# Substitutions in a minibinder against bacterial 3-dehydroquinate dehydratase

The target is a bacterial 3-dehydroquinate dehydratase.

Target sequence: MKKILVLNGPNLNKLGLREPEVYGSATLHDLEMMLANALPDLKFEFVQSNHEGTLIDALQQAEQNGFDGIIANFGGFSHTSVAILDALKLVSLPKVEVHFSNIHAREEFRERSLTAREMDGVIAGFGADSYLLGVLAVQSLLEKRAGKE

Starting minibinder: MLDFSVEELEDNRIRIRLSKDDNKDQFIEFRIDEDDDDDISENLYRLFKVLFEIILSGDEDVDEDELLELAEEWAEKYKEAIR

Here is the predicted structure of the unmutated complex.
Amino acid sequence: MKKILVLNGPNLNKLGLREPEVYGSATLHDLEMMLANALPDLKFEFVQSNHEGTLIDALQQAEQNGFDGIIANFGGFSHTSVAILDALKLVSLPKVEVHFSNIHAREEFRERSLTAREMDGVIAGFGADSYLLGVLAVQSLLEKRAGKE
Amino acid sequence: MLDFSVEELEDNRIRIRLSKDDNKDQFIEFRIDEDDDDDISENLYRLFKVLFEIILSGDEDVDEDELLELAEEWAEKYKEAIR
């Protein structure tokens, strides 16, 4: 059973709490349930933090903690954090960045995402479904790598 | 109404950019290996199927067989774009 790490950066713990008409009321808990229900053959662990160091530690420890792949929404850190960018360079696991769309602070975000250059893929603009698409992209990468072995 | 373009980016990355009703902020980027075959993995095909379900949500006339056909068409279009 493959194990996927789902990282959520700053402020994403407020997803869906006050604006159900924008996102269909999806919270981080609803997102976790959606992924588990859609992909029951995968095991997920979810980490949200407003702290850059916590996200870096999770990235650095992912492989030794038995994760097979990563999807990450770094929130505002995606265009500001050289530290997370550098941590991503150390990660050999399949890793896909996801974005809700305009939720990530600025409309220029996708062109100015610093961390995207170190990801195996980027999915943006599908709201909560960006996470589902991201996990499917990680699965595709895992299948491709297994076929090469 | 629904369309997509494929853009080649640096470092062997591909961007599939979607447009529907003038919304062009939806995209998927991924890195391809130079050794990639023409074969589409089951997970990539499944990704396209789910993508169509999301894009076409609220369309009462789209059923599972039509979604599968669309996914096959886009998979073929993607294969042609990366050649």

All structures and binding outcomes described here are computed predictions, not laboratory measurements.

## I28L

Ile28, on the binder's third strand, rests against target Ile123 and Phe126. I28L yields a binder predicted to grip the target about as firmly as the starting design, which remains the reference. Leucine reaches the same partners, suggesting that this nonpolar patch accepts either branching pattern.

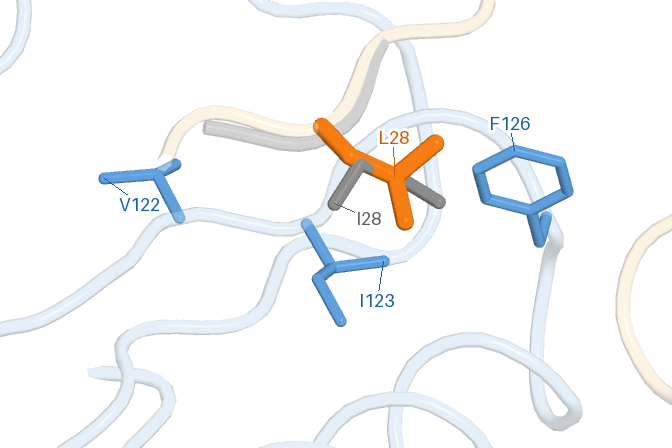
I28L near target Val122, Ile123 and Phe126, with the old side chain gray, the new one orange and target residues blue. Throughout, dashed lines are the polar contacts of just the one model drawn; some don't hold up in repeat predictions, and the text doesn't count them.

## N43Q

Asn43, in the binder's first helix, touches target Ser140 and hydrogen-bonds to Glu143. Predicted engagement of the target wanes in the N43Q mutant, and it is set aside. Glutamine loses both interactions and only grazes target Lys144. The longer side chain apparently carries its amide away from those partners.

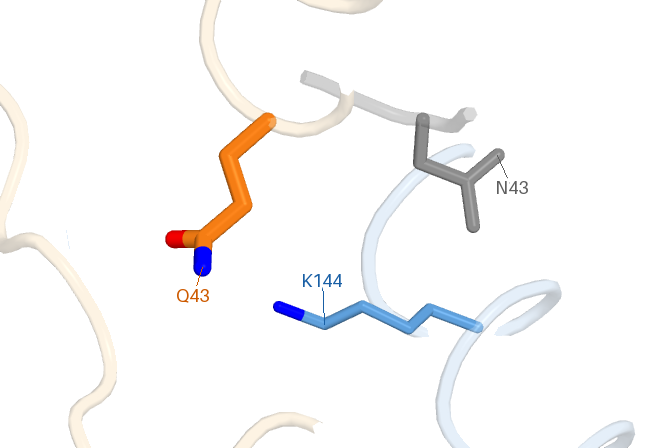
N43Q beside target Lys144, with the old binder overlaid on the new pose.

## N43M

Methionine now replaces the same Asn43, the neighbor of target Ser140 and Glu143. In the model, N43M likely makes a tighter binder, and it becomes the reference. Met43 gives up the hydrogen bond but lies against target Ala137 and Ser140, while binder Phe30 gains contact with target Gly121 and Ala137. A flexible, nonpolar chain seems to suit this helix surface better than an amide does.

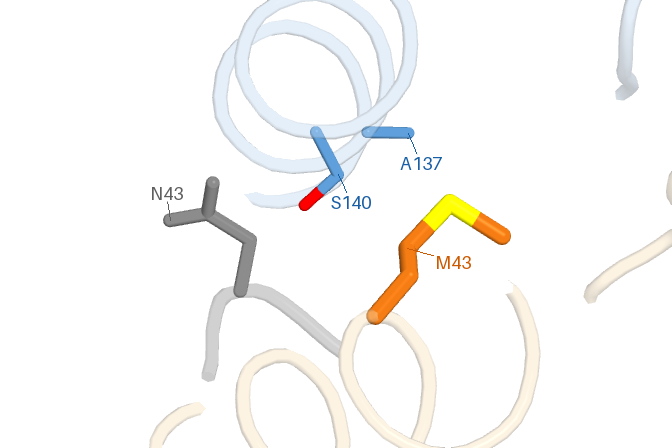
N43M beside target Ala137 and Ser140, with the old binder overlaid on the new pose.

## D25V

Binder Asp25, on the third strand, contacts Asn102 in a target loop. When introduced into the reference, D25V impairs predicted binding and is not kept. Valine touches target Arg106 instead. In this setting, it may find too little nonpolar surface to repay the lost contact.

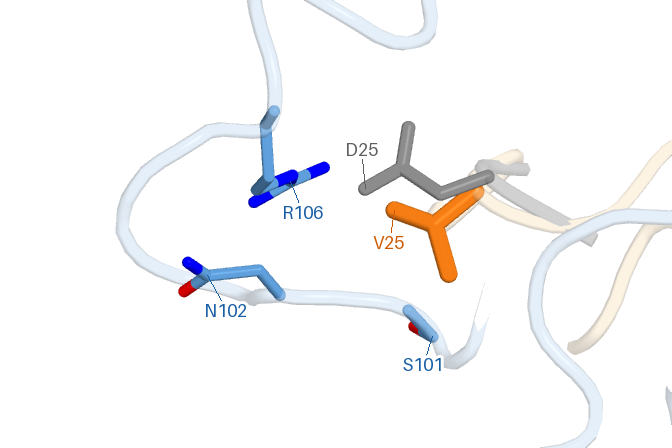
D25V near target Ser101, Asn102 and Arg106.

## E29Q

Glu29, on the binder's third strand, lies against target Val122 and pairs with it through a backbone hydrogen bond. In silico, E29Q should leave affinity about the same, so the reference stands. Glutamine preserves both interactions, neither of which needs a negative charge.

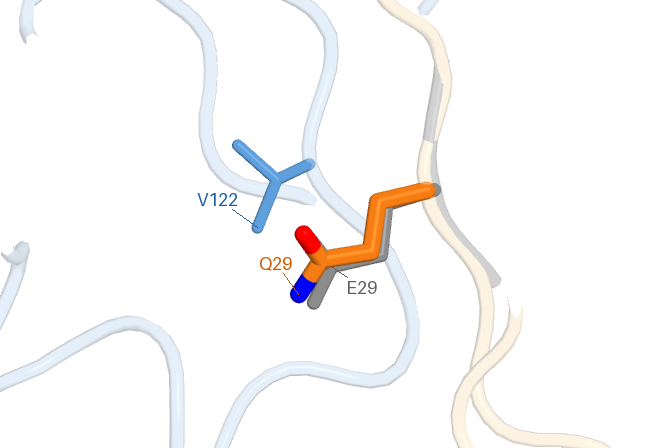
E29Q beside target Val122.

## F30K

The ring of Phe30, on the same binder strand, meets target Gly121, Ile123 and Ala137. F30K yields a binder expected to hold the target less firmly than the reference, and is dropped. Lysine merely brushes target Asp120, Gly121 and Leu141. A slender, charged chain probably cannot fill the largely nonpolar space between the target's strand and helix.

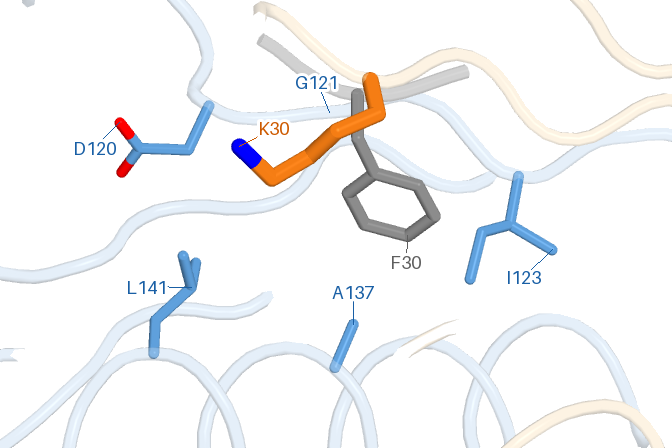
F30K near target Asp120, Gly121, Ile123, Ala137 and Leu141.

## Q26G

Gln26, on the binder's third strand, touches target Gly125 and Phe126 and hydrogen-bonds to the Gly125 backbone. Modelled engagement intensifies with Q26G, which is carried forward. Glycine only skims target Ala124, Gly125 and Phe126. Binder Ile28 loses target Phe126 and binder Glu29 no longer rests on target Val122, but binder Phe30 gains target Val96 and Asp120. Removing the side chain may let the strand settle differently, though the contacts alone do not explain the gain.

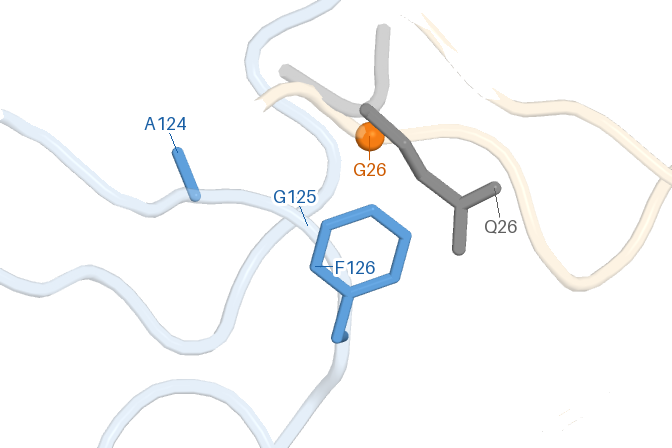
Q26G beside target Ala124, Gly125 and Phe126.

## F30L

Binder Phe30 now contacts target Val96, Asp120, Gly121, Ile123 and Ala137. F30L is predicted to make a looser binder than the reference, so phenylalanine stays. Leucine retains only faint contact with target Asp120 and Gly121. Together with the lysine mutant, this suggests that the site needs the ring's breadth and reach as well as its hydrophobicity.

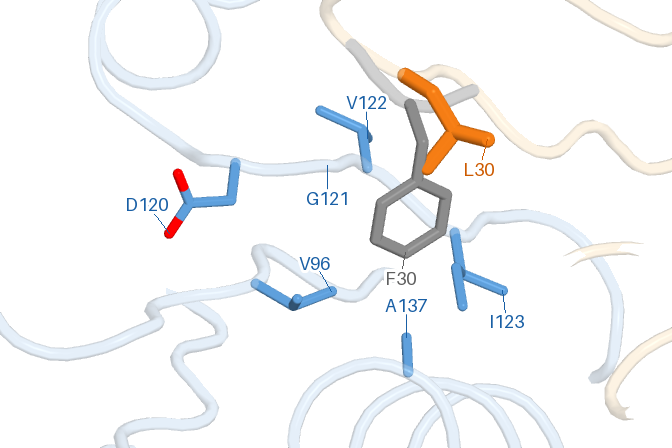
F30L near target Val96, Asp120, Gly121, Val122, Ile123 and Ala137.

## R15D

Arg15, on the binder's second strand, sits close to the like charge of target Arg110. Introducing R15D impairs computed binding, and the substitution is discarded. Aspartate finds no steady partner, and binder Met43 loses contact with target Leu141. Reversing the charge might seem to turn repulsion into attraction, but the new side chain is probably too short to benefit.

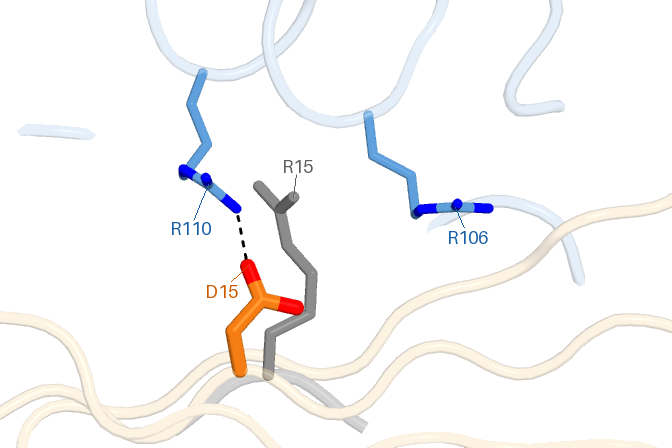
R15D near target Arg106 and Arg110.

## L47W

Leu47, in the binder's first helix, lies across target Leu133, Leu136 and Ala137. In silico, L47W should lower affinity, and the reference is unchanged. Tryptophan keeps Ala137 and reaches target Ile123 but leaves both leucines, while binder Phe30 loses target Val96, Asp120 and Gly121. The bulky indole appears to intrude on the region that Phe30 occupies.

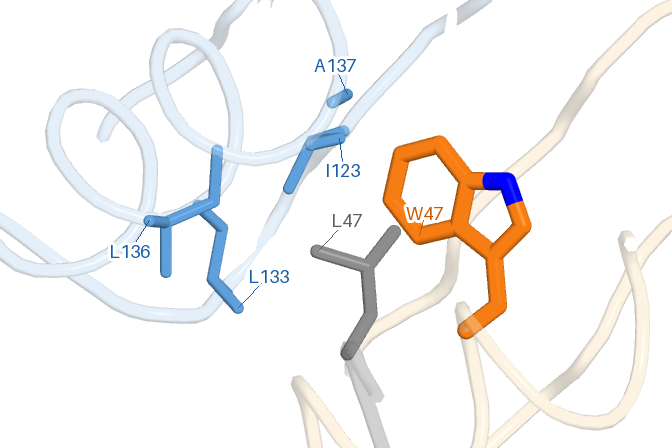
L47W near target Ile123, Leu133, Leu136 and Ala137.

## D25V + L51A

On the binder's third strand, Asp25 makes a backbone hydrogen bond to target Asn102; in its first helix, Leu51 touches target Phe126 and Leu133. D25V + L51A yields a binder predicted to grip more firmly, and this mutant becomes the reference. Val25 now meets target Phe126, while Ala51 keeps Leu133. Binder Arg15 and Phe27 gain target His104, although some nonpolar contacts elsewhere lapse.

D25V fared worse alone, so trimming residue 51 may make room for valine at Phe126. However, Q26G has arrived in between and L51A is not tested separately, so neither substitution can take the credit.

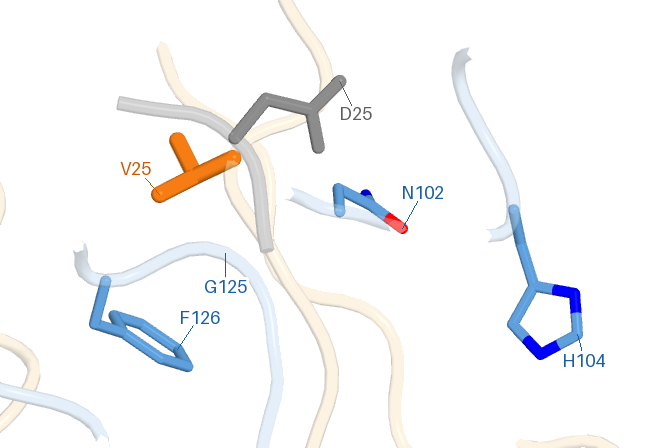
D25V near target Asn102, His104, Gly125 and Phe126.

## R31L + I55F

Arg31, on the binder's third strand, hydrogen-bonds to the backbones of target Met119 and Asp120 and forms a salt bridge with Asp120. Binder Ile55, in the first helix, touches target Phe126. Predicted engagement falls sharply with R31L + I55F, and both are dropped. Leu31 only grazes Asp120, and Phe55 has no steady contact. A polar anchor and a nonpolar contact disappear together, so their shares of the loss cannot be separated.

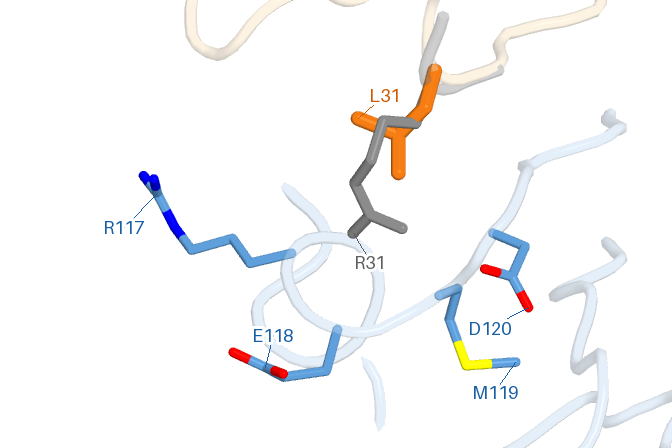
R31L near target Arg117, Glu118, Met119 and Asp120.

## F27Y

Phe27, on the binder's third strand, contacts target Ile103, His104, Val122 and Ala124, and pairs with the Ala124 backbone. F27Y is expected to make the binder neither tighter nor looser, and is not adopted. Tyrosine keeps Val122, Ala124 and the backbone pairing but loses Ile103 and His104. Binder Arg15 loses its hydrogen bond to target His104, while binder Arg31 gains one to the backbone of target Arg117; these shifts may roughly cancel.

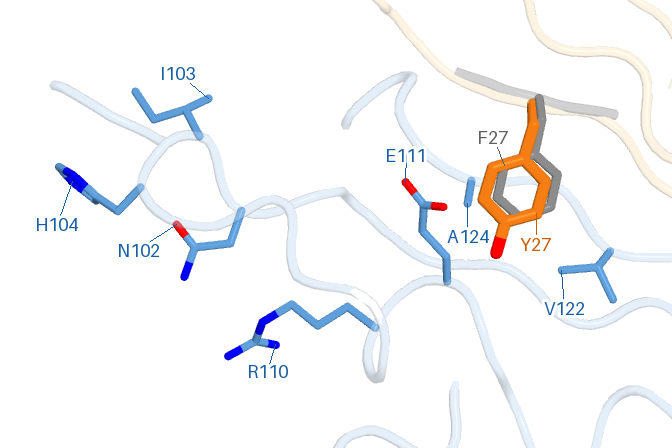
F27Y near target Asn102, Ile103, His104, Arg110, Glu111, Val122 and Ala124.

## K24F + I54L

Lys24, on the binder's third strand, just brushes target Asn102, and Ile54, in its first helix, rests on target Asp129 and Leu133. Introduced together, K24F + I54L impair modelled binding, so the reference stands. Phe24 finds no steady partner, and Leu54 keeps only Asp129. Losing Leu133 is a plausible cost, but either substitution could be responsible.

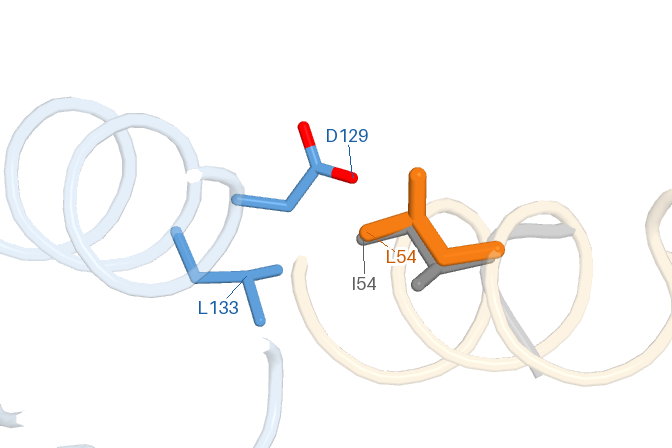
I54L beside target Asp129 and Leu133.

## R13Y

Arg13, on the binder's second strand, hydrogen-bonds to the backbones of target Arg117 and Met119. In silico, R13Y should leave affinity about the same, and arginine is retained. Tyrosine preserves the bond to Met119 and leans on target Arg112, which also forms a salt bridge with binder Glu29. These additions may offset the lost bond to Arg117.

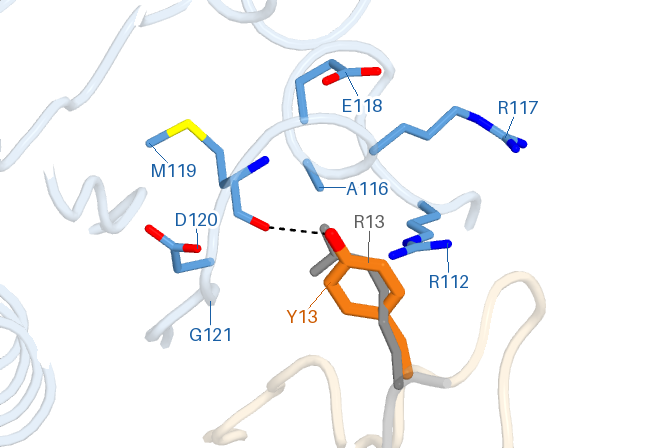
R13Y near target Arg112 and the stretch from Ala116 to Gly121.

## E42K

Glu42, in the binder's first helix, has no steady contact with the target. E42K yields a binder predicted to hold the target more firmly, and it becomes the reference. Lysine has no steady contact either, so direct interactions do not explain the result. The charge reversal could act through long-range electrostatics or through the binder's own helix.

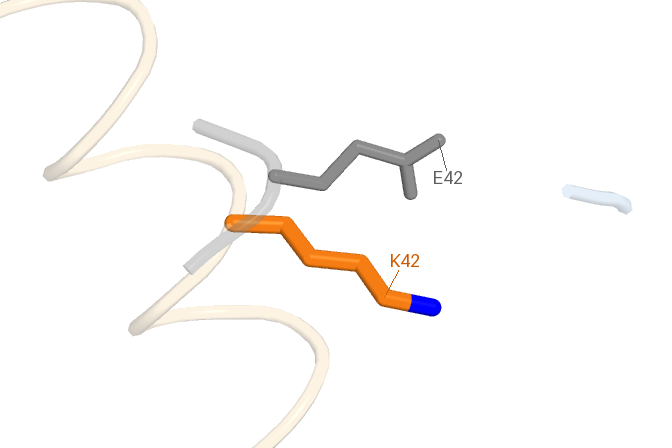
E42K, with no target residue close enough to be drawn.

## I54T

Binder Ile54 still rests on target Asp129 and Leu133. Computed engagement wanes in the I54T mutant, which is set aside. Threonine hydrogen-bonds to Asp129 and touches target Phe126, but it loses Leu133, and binder Ile55 loses Phe126. The polar bond apparently does not repay the nonpolar contact; the earlier mutant carrying Leu54 also lacks this position's contact with Leu133.

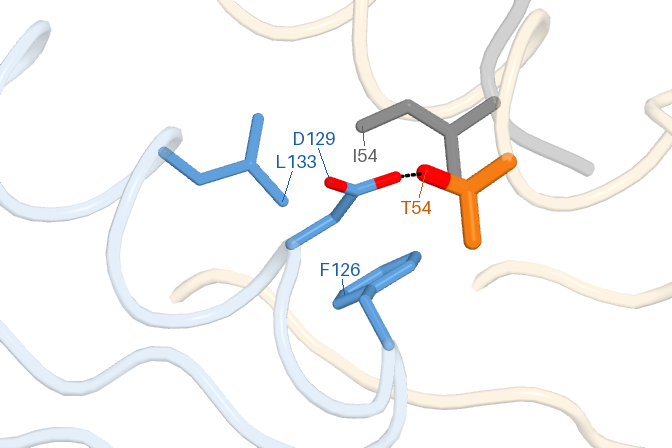
I54T near target Phe126, Asp129 and Leu133.

## M43H

Binder Met43 lies along target Ala137, Ser140 and Leu141. M43H is predicted to make a far looser binder, so methionine stays. Histidine forms hydrogen bonds with target Ser140 and Glu143 but abandons Ala137 and Leu141, and binder Phe30 loses target Gly121 and Ile123. With asparagine and glutamine also trailing methionine, nonpolar contact seems to matter more here than hydrogen bonding.

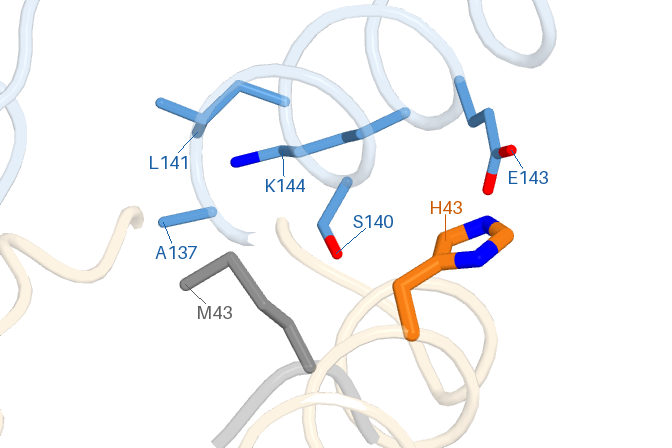
M43H near target Ala137, Ser140, Leu141, Glu143 and Lys144.

## R15T

Binder Arg15 now lies against target His104 and hydrogen-bonds to it. When introduced, R15T impairs predicted binding and is not kept. Threonine scarcely reaches His104, although binder Arg17 picks up a hydrogen bond to that residue. As with aspartate, a short side chain seems unable to span the gap to the target.

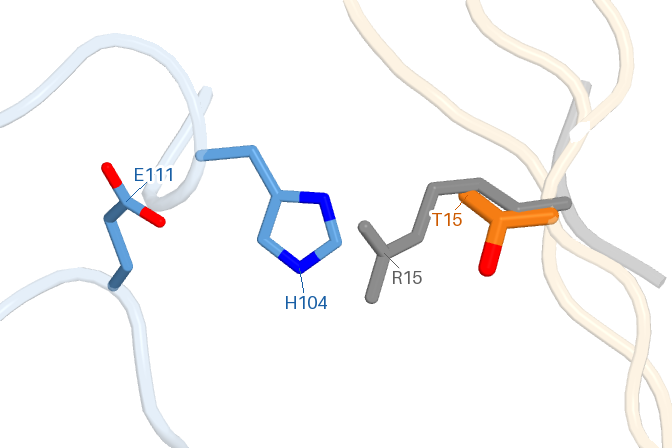
R15T near target His104 and Glu111.

## The final design

The best design combines D25V, Q26G, E42K, N43M and L51A. It is predicted to bind far better than the starting design, and its interface is modelled with confidence.

Final sequence: MLDFSVEELEDNRIRIRLSKDDNKVGFIEFRIDEDDDDDISKMLYRLFKVAFEIILSGDEDVDEDELLELAEEWAEKYKEAIR

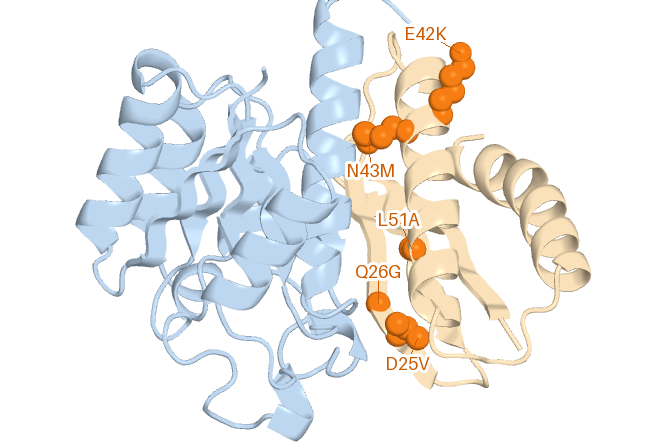
The final complex, with the target pale blue, the binder pale orange and side chains that differ from the start as orange spheres.

## What the target wants from a binder

The predictions favor a strand that pairs with the target's backbone, joining binder Phe27, Glu29 and Arg31 to target Ala124, Val122 and Asp120. Along it, position 30 needs phenylalanine's broad ring to reach target Ile123 and Ala137. Other positions are more tolerant: 27 accepts phenylalanine or tyrosine, 28 isoleucine or leucine, and 29 glutamate or glutamine.

Beside this strand, they favor a helix with nonpolar side chains of moderate size. Binder Met43 covers target Ala137, Ser140 and Leu141, while binder Leu47, Val50 and Ile54 gather around target Leu133. Near target Phe126, the preferred arrangement is Gly26 with Val25 and Ala51, the latter two supported only as a pair.

At the polar rim, long side chains are favored: binder Arg15 for target His104, and Arg13, or about equally tyrosine, for the backbone of target Met119. Binder Arg31 and Ile55 are worth keeping, although they are only tested together. Lysine is preferred to glutamate at 42, for reasons the contacts do not reveal.

The predictions argue against smaller or charged residues at 30, short ones at 15, tryptophan at 47, and polar residues at 43 or 54. At those last two positions, a new hydrogen bond does not appear to compensate for lost nonpolar contact.